Mutating a minibinder against a bacterial thioredoxin domain-containing protein

The target is a bacterial thioredoxin domain-containing protein: MKIRNFLFVPLMAFALSSCGGGGSSIAEESFVSGNGSVSYIKPSDRIAAPALSGMTLSGKNYTFNVGQVAVVNVWASWCAPCRAEAPTLAALSEKYTDVAFMGILTRDNPVNAEAFARRFALPYPTLIDDSVLIGFRKSLPANAIPSTVLIDKRGDVAARISGEVTFASLSELIEKVSAE

The starting minibinder is: QDFSPRGYRALLYLIREVKKRGITDDEELERFVREEIYEAAPDEPEDDIEDLIDFALNLIREFKAA

Predicted structure:
């Protein structure tokens, strides 16, 4: 086992700070932080998530059924910040067992991505066909990865995180959305 | 952070064990995490092992506090 490129660097002022400062063209009335990485969408402004089903990296089919809060992570195995957040997402999935965690693979070779999912012991399924992303349009407008979307109990997109998640930020959003 | 596959599996194992055992004492936690990571990766450079331990402890402390 080799531990490389792991710098538990104090991440202060890293490029992890997004310079998102985005405009107000998004359909939600959420605040975009100075980092531009986190958007909460109030219930009245939410748009339905697309159907989330299909073949996964394990070779099994998966279908998400509306009624649970869900965390949807869009990733690729070649994406360094996607790899960096994987342990945090796994830990959150172990903490919030009543939340459906899932991935959507994008712009990647499924063989390489399967090897990554095995190596990182990802404890949740990943859909291999990224055509489902089209249905997210305004709620997941960029091809930038990693991206994380929360789906509420009604099947609507409740929050978005652009870029690398932190335990605290995603935990807070999960609890807020779950309590609604 | 680009950990080896064995390092990541150790992190997931540790989270599950801390949850299962109900480890609440911080000194006990550090000892447990340190022992398990050194056992899982005996041939890795000490600096790499210590970095993984620090990462694991920070993540597990966040897991417990939330």
């Amino acid at each position: 086992m080799k531990i490389r490129n792991f710098l538990f660097v104090p991440l202060m002022a890293f490029a992890l700070s997004s310079c998102g400062g985005g405009g107000s063209s998004i359909a939600e009335e959420s605040f975009v932080s100075g980092n531009g990485s986190v958007s909460y969408i109030k219930p009245s402004d939410r748009i339905a998530a697309p159907a989330l089903s299909g073949m996964t990296l394990s070779g099994k089919n998966y279908t998400f059924n509306v009624g649970q809060v869900a965390v949807v992570n869009v990733w690729a195995s070649w994406c360094a910040p996607c790899r960096a957040e994987a342990p945090t997402l796994a830990a959150l999935s172990e903490k919030y067992t009543d939340v459906a965690f899932m991935g959507i693979l994008t712009r990647d070779n499924p063989v390489n991505a399967e090897a990554f999912a095995r190596r990182f012991a990802l404890p949740y399924p990943t859909l291999i066909d990224d055509s489902v992303l089209i249905g997210f349009r305004k709620s997941l407008p960029a091809n930038a990865i990693p991206s994380t979307v929360l789906i509420d109990k009604r099947g609507d997109v409740a929050a978005r995180i652009s870029g690398e998640v932190t335990f605290a930020s995603l935990s807070e959003l999960i609890e807020k959305v779950s309590a609604e | 952070q680009d950990f080896s596959p064995r390092g990541y599996r150790a992190l997931l194992y540790l989270i599950r064990e801390v949850k299962k055992r109900g480890i609440t004492d911080d000194e006990e936690l550090e000892r447990f995490v340190r022992e398990e990571i050194y056992e899982a990766a005996p041939d890795e450079p000490e600096d790499d092992i210590e970095d993984l331990i620090d990462f694991a402890l920070n993540l597990i402390r966040e897991f417990k506090a939330a």

Nothing here is measured experimentally; all structures and binding outcomes are computational predictions.

1. L11, in the binder's first helix, rests against target P87. Is L11I predicted to compromise binding relative to the starting design? No, it is an improvement, and this candidate becomes the running best. I11 still meets P87, but the binder shifts, bringing its R9 against target R119 and F120 and its L59 against target T88. Isoleucine branches closer to the backbone than leucine, which may seat the helix better against the proline ring.

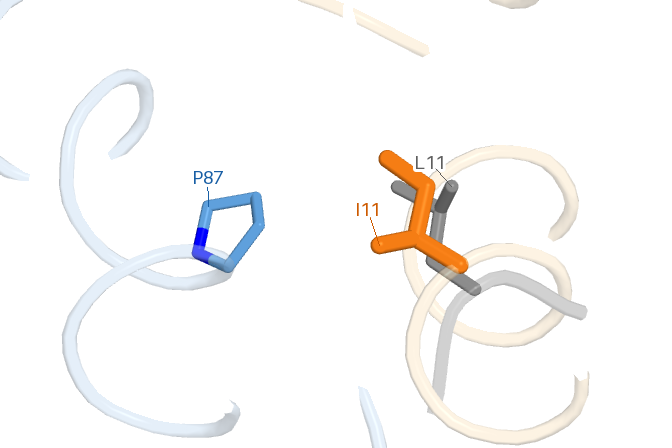
Binder mutation L11I beside target P87, with the old side chain gray, the new one orange and the target residue blue. Here and below, any dashes link polar atoms that lie close in one sampled model; the text counts only contacts that most of the models share.

2. Binder L12, also in the first helix, lies against target E94. For the L12W candidate, in which direction does predicted binding move, if any? Downward: it deteriorates, and L12 stays. The tryptophan touches target P87, A90, A91, E94 and A121 and hydrogen bonds to the backbone of F120 and A121. However, binder P5 loses target F120, and binder R9 loses both R119 and F120. The bulky ring may make its contacts at its neighbors' expense.

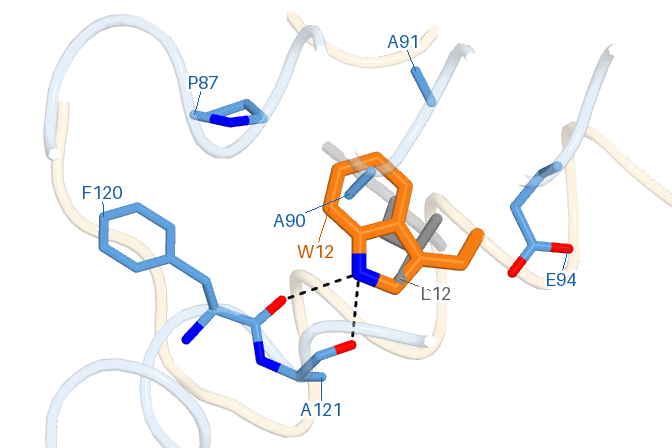
Binder mutation L12W with target P87, A90, A91, E94, F120 and A121.

3. R6, in the binder's first helix, has no lasting contact with the target in the running best. What does R6E do to modelled binding? It leaves binding about unchanged and is not adopted here. The pose shifts and E6 forms a salt bridge with target R119. The charges suit each other, but an ion pair may gain little more than it costs to strip water from its partners.

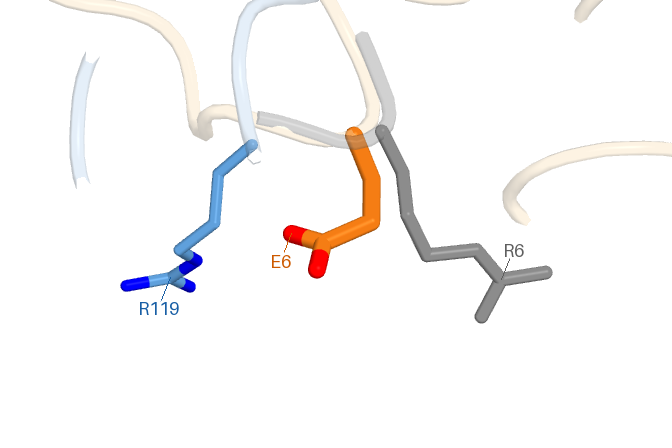
Binder mutation R6E with target R119.

4. F63, in the binder's third helix, sits against target A91, E94, K95 and F167. True or false: relative to the running best, F63V is expected to favor binding? False; it is predicted to disfavor binding and is dropped. V63 keeps A91, K95 and F167 but loses E94, and binder A66 comes away from target F167. A small, branched side chain probably covers this patch less well than an aromatic ring.

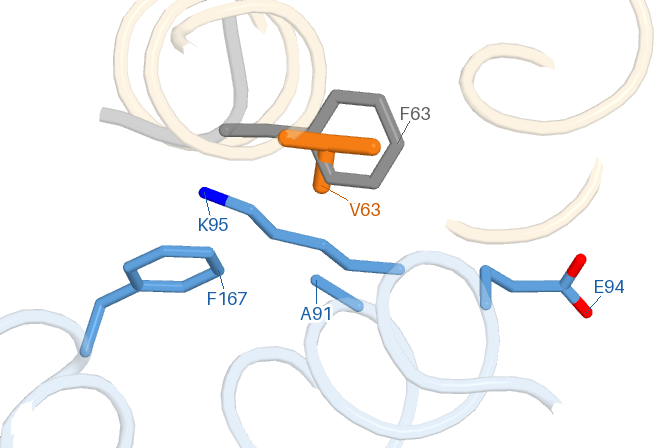
Binder mutation F63V with target A91, E94, K95 and F167.

5. F63Y adds a hydroxyl to the same binder ring, which touches target A91, E94, K95 and F167. What is the predicted consequence for target engagement? Probably no change, so the running best stands. Y63 keeps those partners and makes a backbone hydrogen bond to K95. Binder L12 gains target A90, while binder R16 and K19 give up packing and a hydrogen bond, respectively, at target E94. The gains and losses seem to cancel.

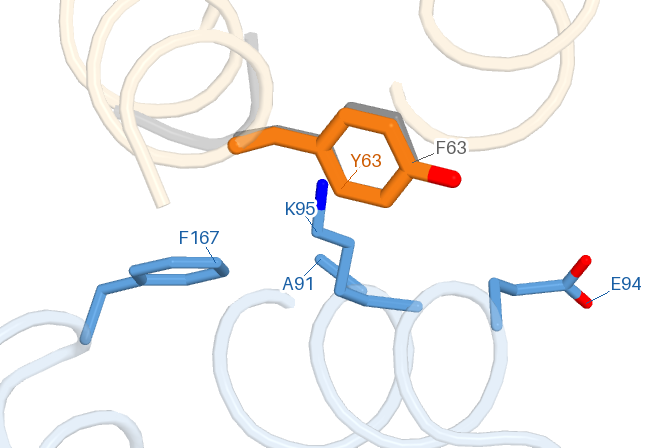
Binder mutation F63Y with target A91, E94, K95 and F167.

6. Binder R6 has no steady partner, and binder F63 touches target A91, E94, K95 and F167. Do R6E and F63Y together compromise predicted binding? No, they improve it, and both join L11I in the running best. E6 lies against target R119 and forms a salt bridge with it, while Y63 rests on K95 and F167. In the shifted pose, binder P5, Y8 and L12 gain target F116, A84 and A90, respectively, though some contacts lapse, including that of binder I11 with P87. Neither mutation helps alone, so the benefit probably comes from a seating that needs both.

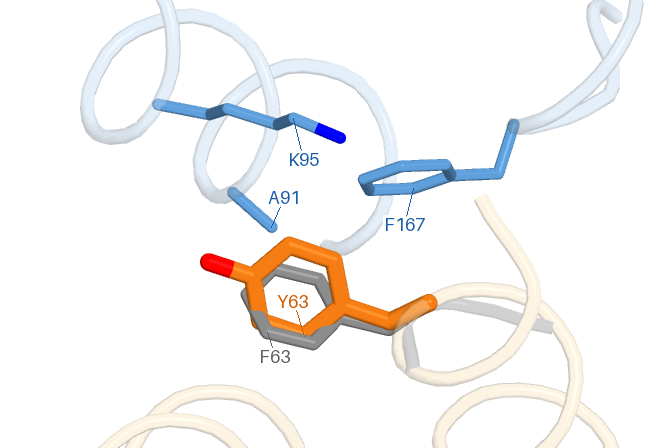
Binder mutation F63Y with target A91, K95 and F167, the old binder laid onto the new pose.

7. Binder L12 now nestles against target A90 and A91. Which way, if at all, does L12W move predicted binding in this setting? Sharply downward, and the running best is kept. The candidate has no reliably modelled position on the target, so there are no contacts to explain the result. A large ring may be hard to fit where the helix approaches these small alanines.

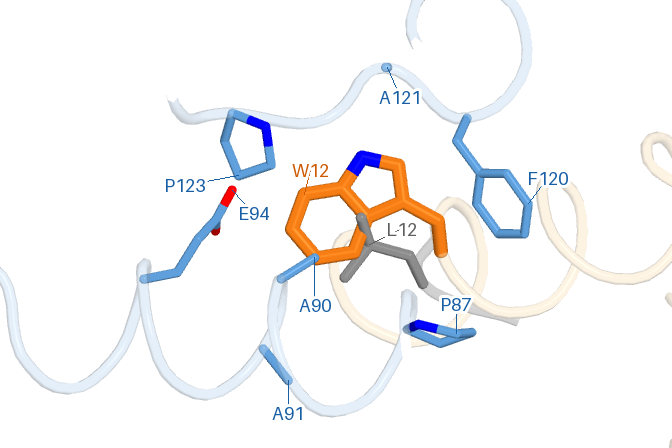
Binder mutation L12W with target residues including P87, A90, A91 and F120.

8. R16, in the binder's first helix, forms a salt bridge with target E94. What does R16K do to computed binding? It impairs binding, so R16 stays. K16 only grazes E94, and the salt bridge is gone. Packing changes elsewhere too, with binder I15 losing target A91 and binder L12 gaining F120. Since the charge is preserved, arginine's longer reach and broader hydrogen-bonding group are probably what suit this glutamate.

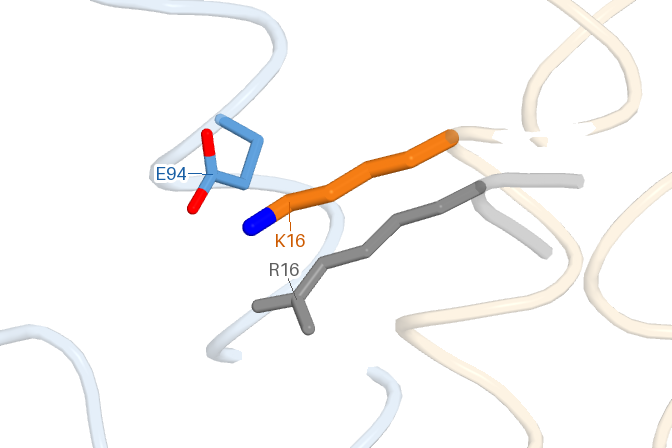
Binder mutation R16K with target E94.

9. P5, near the start of the binder's first helix, contacts target F116, R119 and F120. True or false: P5I would favor binding in the model? False; it is predicted to disfavor binding, and P5 is retained. I5 has the same partners, but the binder moves, and its E6, R9 and L12 lose packing against target R119, A121 and A91, respectively. Binder L59 and E62 gain target F167. Proline's compact, rigid ring may help set the helix's angle in this design.

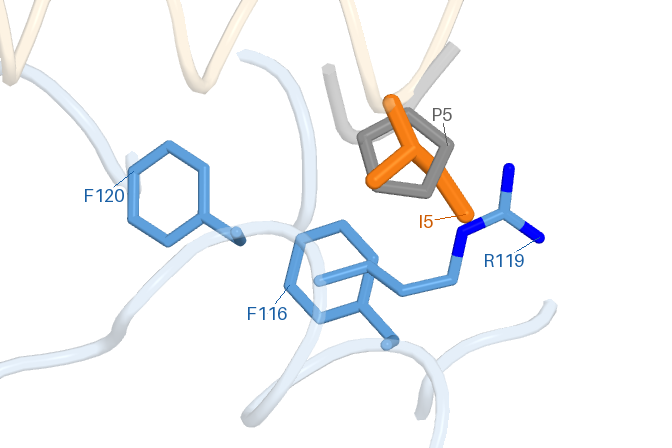
Binder mutation P5I with target F116, R119 and F120.

10. Binder Y63 rests on target K95 and F167. What is Y63W predicted to mean for target engagement? Probably weaker engagement, so Y63 stays. W63 keeps both partners, reaches target A91 and makes backbone hydrogen bonds involving A91 and K95. Yet the pose shifts, and binder E6, Y8 and L12 lose packing against target R119, A84 and A91, respectively. Taken with the valine result, this suggests that a single aromatic ring is the size that fits.

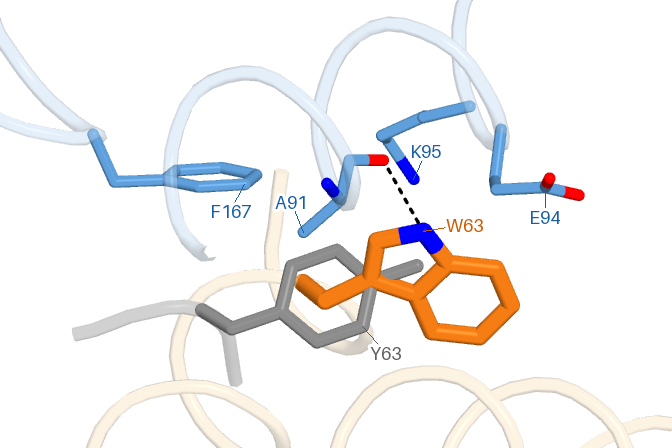
Binder mutation Y63W with target A91, E94, K95 and F167.

11. Y13, in the binder's first helix, makes no consistent contact with the target. Does Y13L compromise predicted binding relative to the running best? No, it is an improvement and is carried forward. L13 has no steady target partner either, but the binder resettles, with its I11 on target P87, L12 on F120 and L59 on F167. The effect appears indirect, perhaps because leucine favors helix formation or alters packing within the binder.

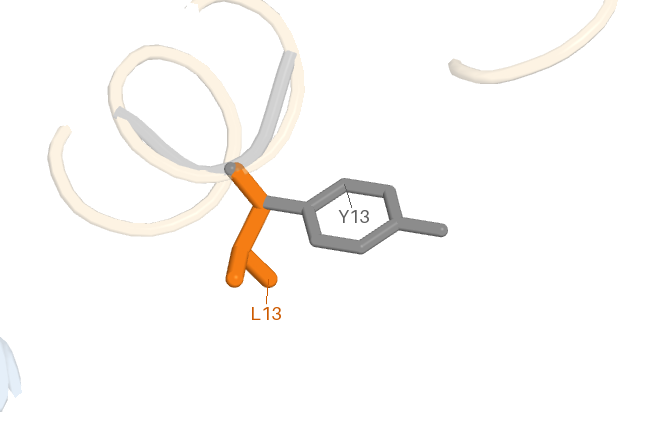
Binder mutation Y13L, the old binder laid onto the new pose, with no target residue near enough to draw.

12. Binder D2, in a loop, forms a salt bridge with target R83, and binder Y8, in the first helix, touches target R83, A84, P87 and F120. For the candidate with D2L and Y8F, what is the direction of any change in predicted binding? Steeply downward, and neither mutation is kept. L2 finds no steady partner, while F8 moves to a patch of target A86, P87, A90, F120 and L122. Binder P5 also loses target F116, and binder R9 loses F120. The missing salt bridge, the missing hydroxyl or both could be responsible, since neither mutation is tried alone.

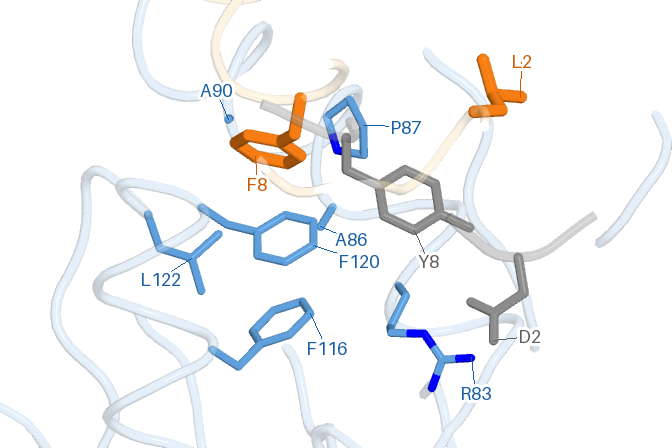
Binder mutations Y8F and D2L with target R83, A86, P87, A90, F116, F120 and L122.

13. Binder L12 now touches target A90, A91 and F120, while K19, farther along the same binder helix, has no steady target contact. What do L12W and K19R together do to modelled binding? They leave it about unchanged, and the running best stands. W12 keeps leucine's partners, adds target P87, E94, A121 and P123, and hydrogen bonds to E94. R19 has no steady partner, and binder I15 reaches target F167 as the pose shifts. The broader contact brings no net predicted gain.

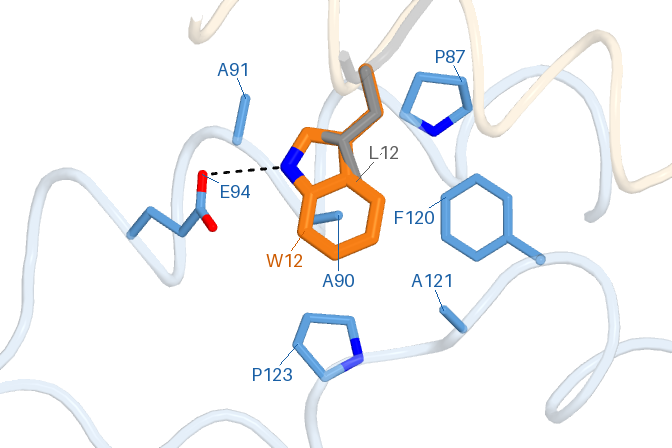
Binder mutation L12W with target residues including A90, E94, F120 and P123, the old binder laid onto the new pose.

14. Binder L12 remains against target A90, A91 and F120. True or false: L12W alone is expected to favor binding relative to this running best? False; it is predicted to disfavor binding strongly and is discarded. W12 meets target P87, A90, F120, A121 and P123 but not A91, and binder I11 slips off P87. The ring's bulk probably unseats the helix. Comparison with the previous candidate suggests that K19R offsets the penalty, though not through a target contact of its own.

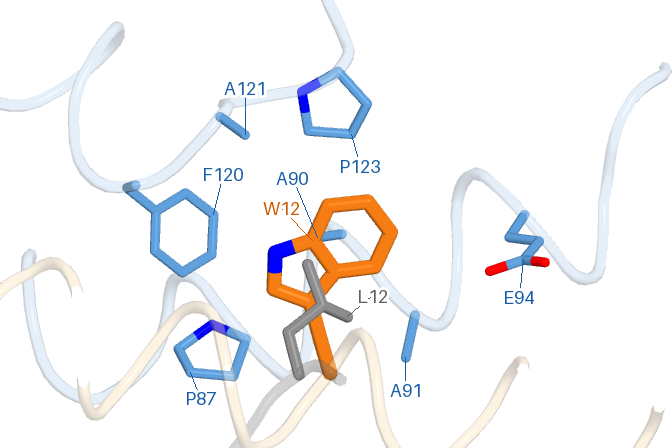
Binder mutation L12W with target residues including P87, A90, F120, A121 and P123.

15. Binder P5 lies against target F116, R119 and F120, and binder L12 against target A90, A91 and F120. What consequence for target engagement is predicted from P5I with L12W? Probably no change, and neither is adopted. I5 keeps proline's partners, while W12 touches target P87, A90, E94, F120, A121 and P123 and hydrogen bonds to the F120 backbone. Binder F55, L59 and E62 gain target P87, A91 and F167, respectively. Although unfavorable alone in an earlier design, P5I may allow a pose that accommodates the tryptophan.

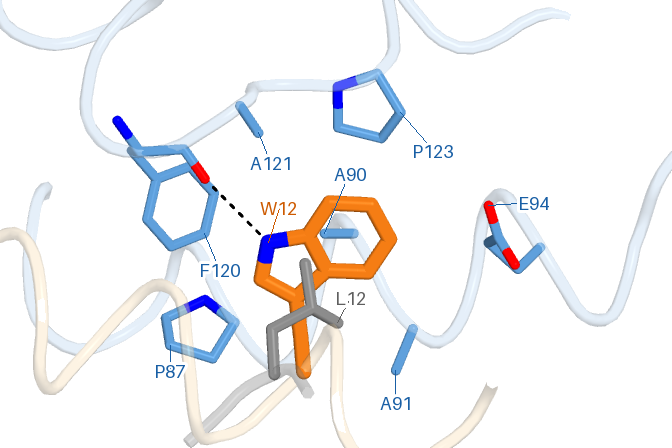
Binder mutation L12W with target residues including P87, A90, E94 and F120.

16. Binder L29, in the second helix, has no regular target contact, while binder L12 touches target A90, A91 and F120. Does L12W with L29I compromise predicted binding? Yes, severely, and the running best is unchanged. W12 contacts target P87, A90, E94, F120 and P123, and I29 gains no steady partner. The shifted pose brings binder E44 and L52 against target M12. The outcome resembles that of L12W alone, so L29I apparently does little to relieve the cost of the larger ring.

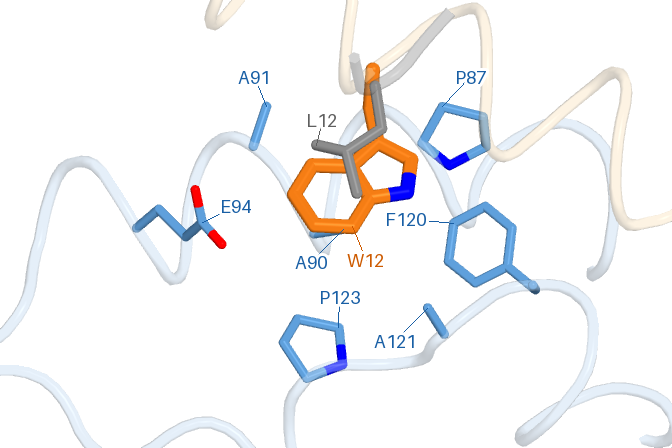
Binder mutation L12W with target residues including P87, A90, E94, F120 and P123, the old binder laid onto the new pose.

The best design overall carries R6E, L11I, Y13L and F63Y, and is predicted to bind far better than the starting design: QDFSPEGYRAILLLIREVKKRGITDDEELERFVREEIYEAAPDEPEDDIEDLIDFALNLIREYKAA

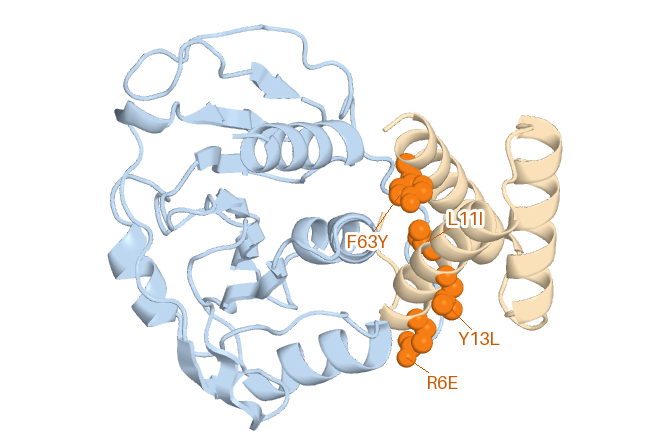
The whole final complex, with the target pale blue, the binder pale orange and the side chains changed by R6E, L11I, Y13L and F63Y as orange spheres.

The predictions favor a binder whose first helix lies along a largely nonpolar target surface, with salt bridges around it. In the confidently modelled final interface, binder P5 meets target F116, R119 and F120, and binder Y8 covers R83, A84, P87 and F120, with binder R9 also on F120. Medium-sized aliphatic side chains suit the middle of the helix: isoleucine at 11 against target P87, and leucine at 12 against A90, A91 and F120. Leucine at 13 seems to help indirectly.

The favored design offers acidic side chains at positions 2 and 6 to target R83 and R119, and arginine at 16 to target E94. At its other end, binder L59, Y63 and A66 gather around target F167. Position 63 does best with a single aromatic ring, and tyrosine there brings a predicted gain when paired with E6.

The predictions argue against lysine at binder position 16, valine or tryptophan at 63, P5I alone, and D2L combined with Y8F. They also discourage tryptophan at 12, which can touch more of the target than leucine yet at best breaks even with a second mutation. On this surface, they favor side chains that let the rest of the binder stay well seated.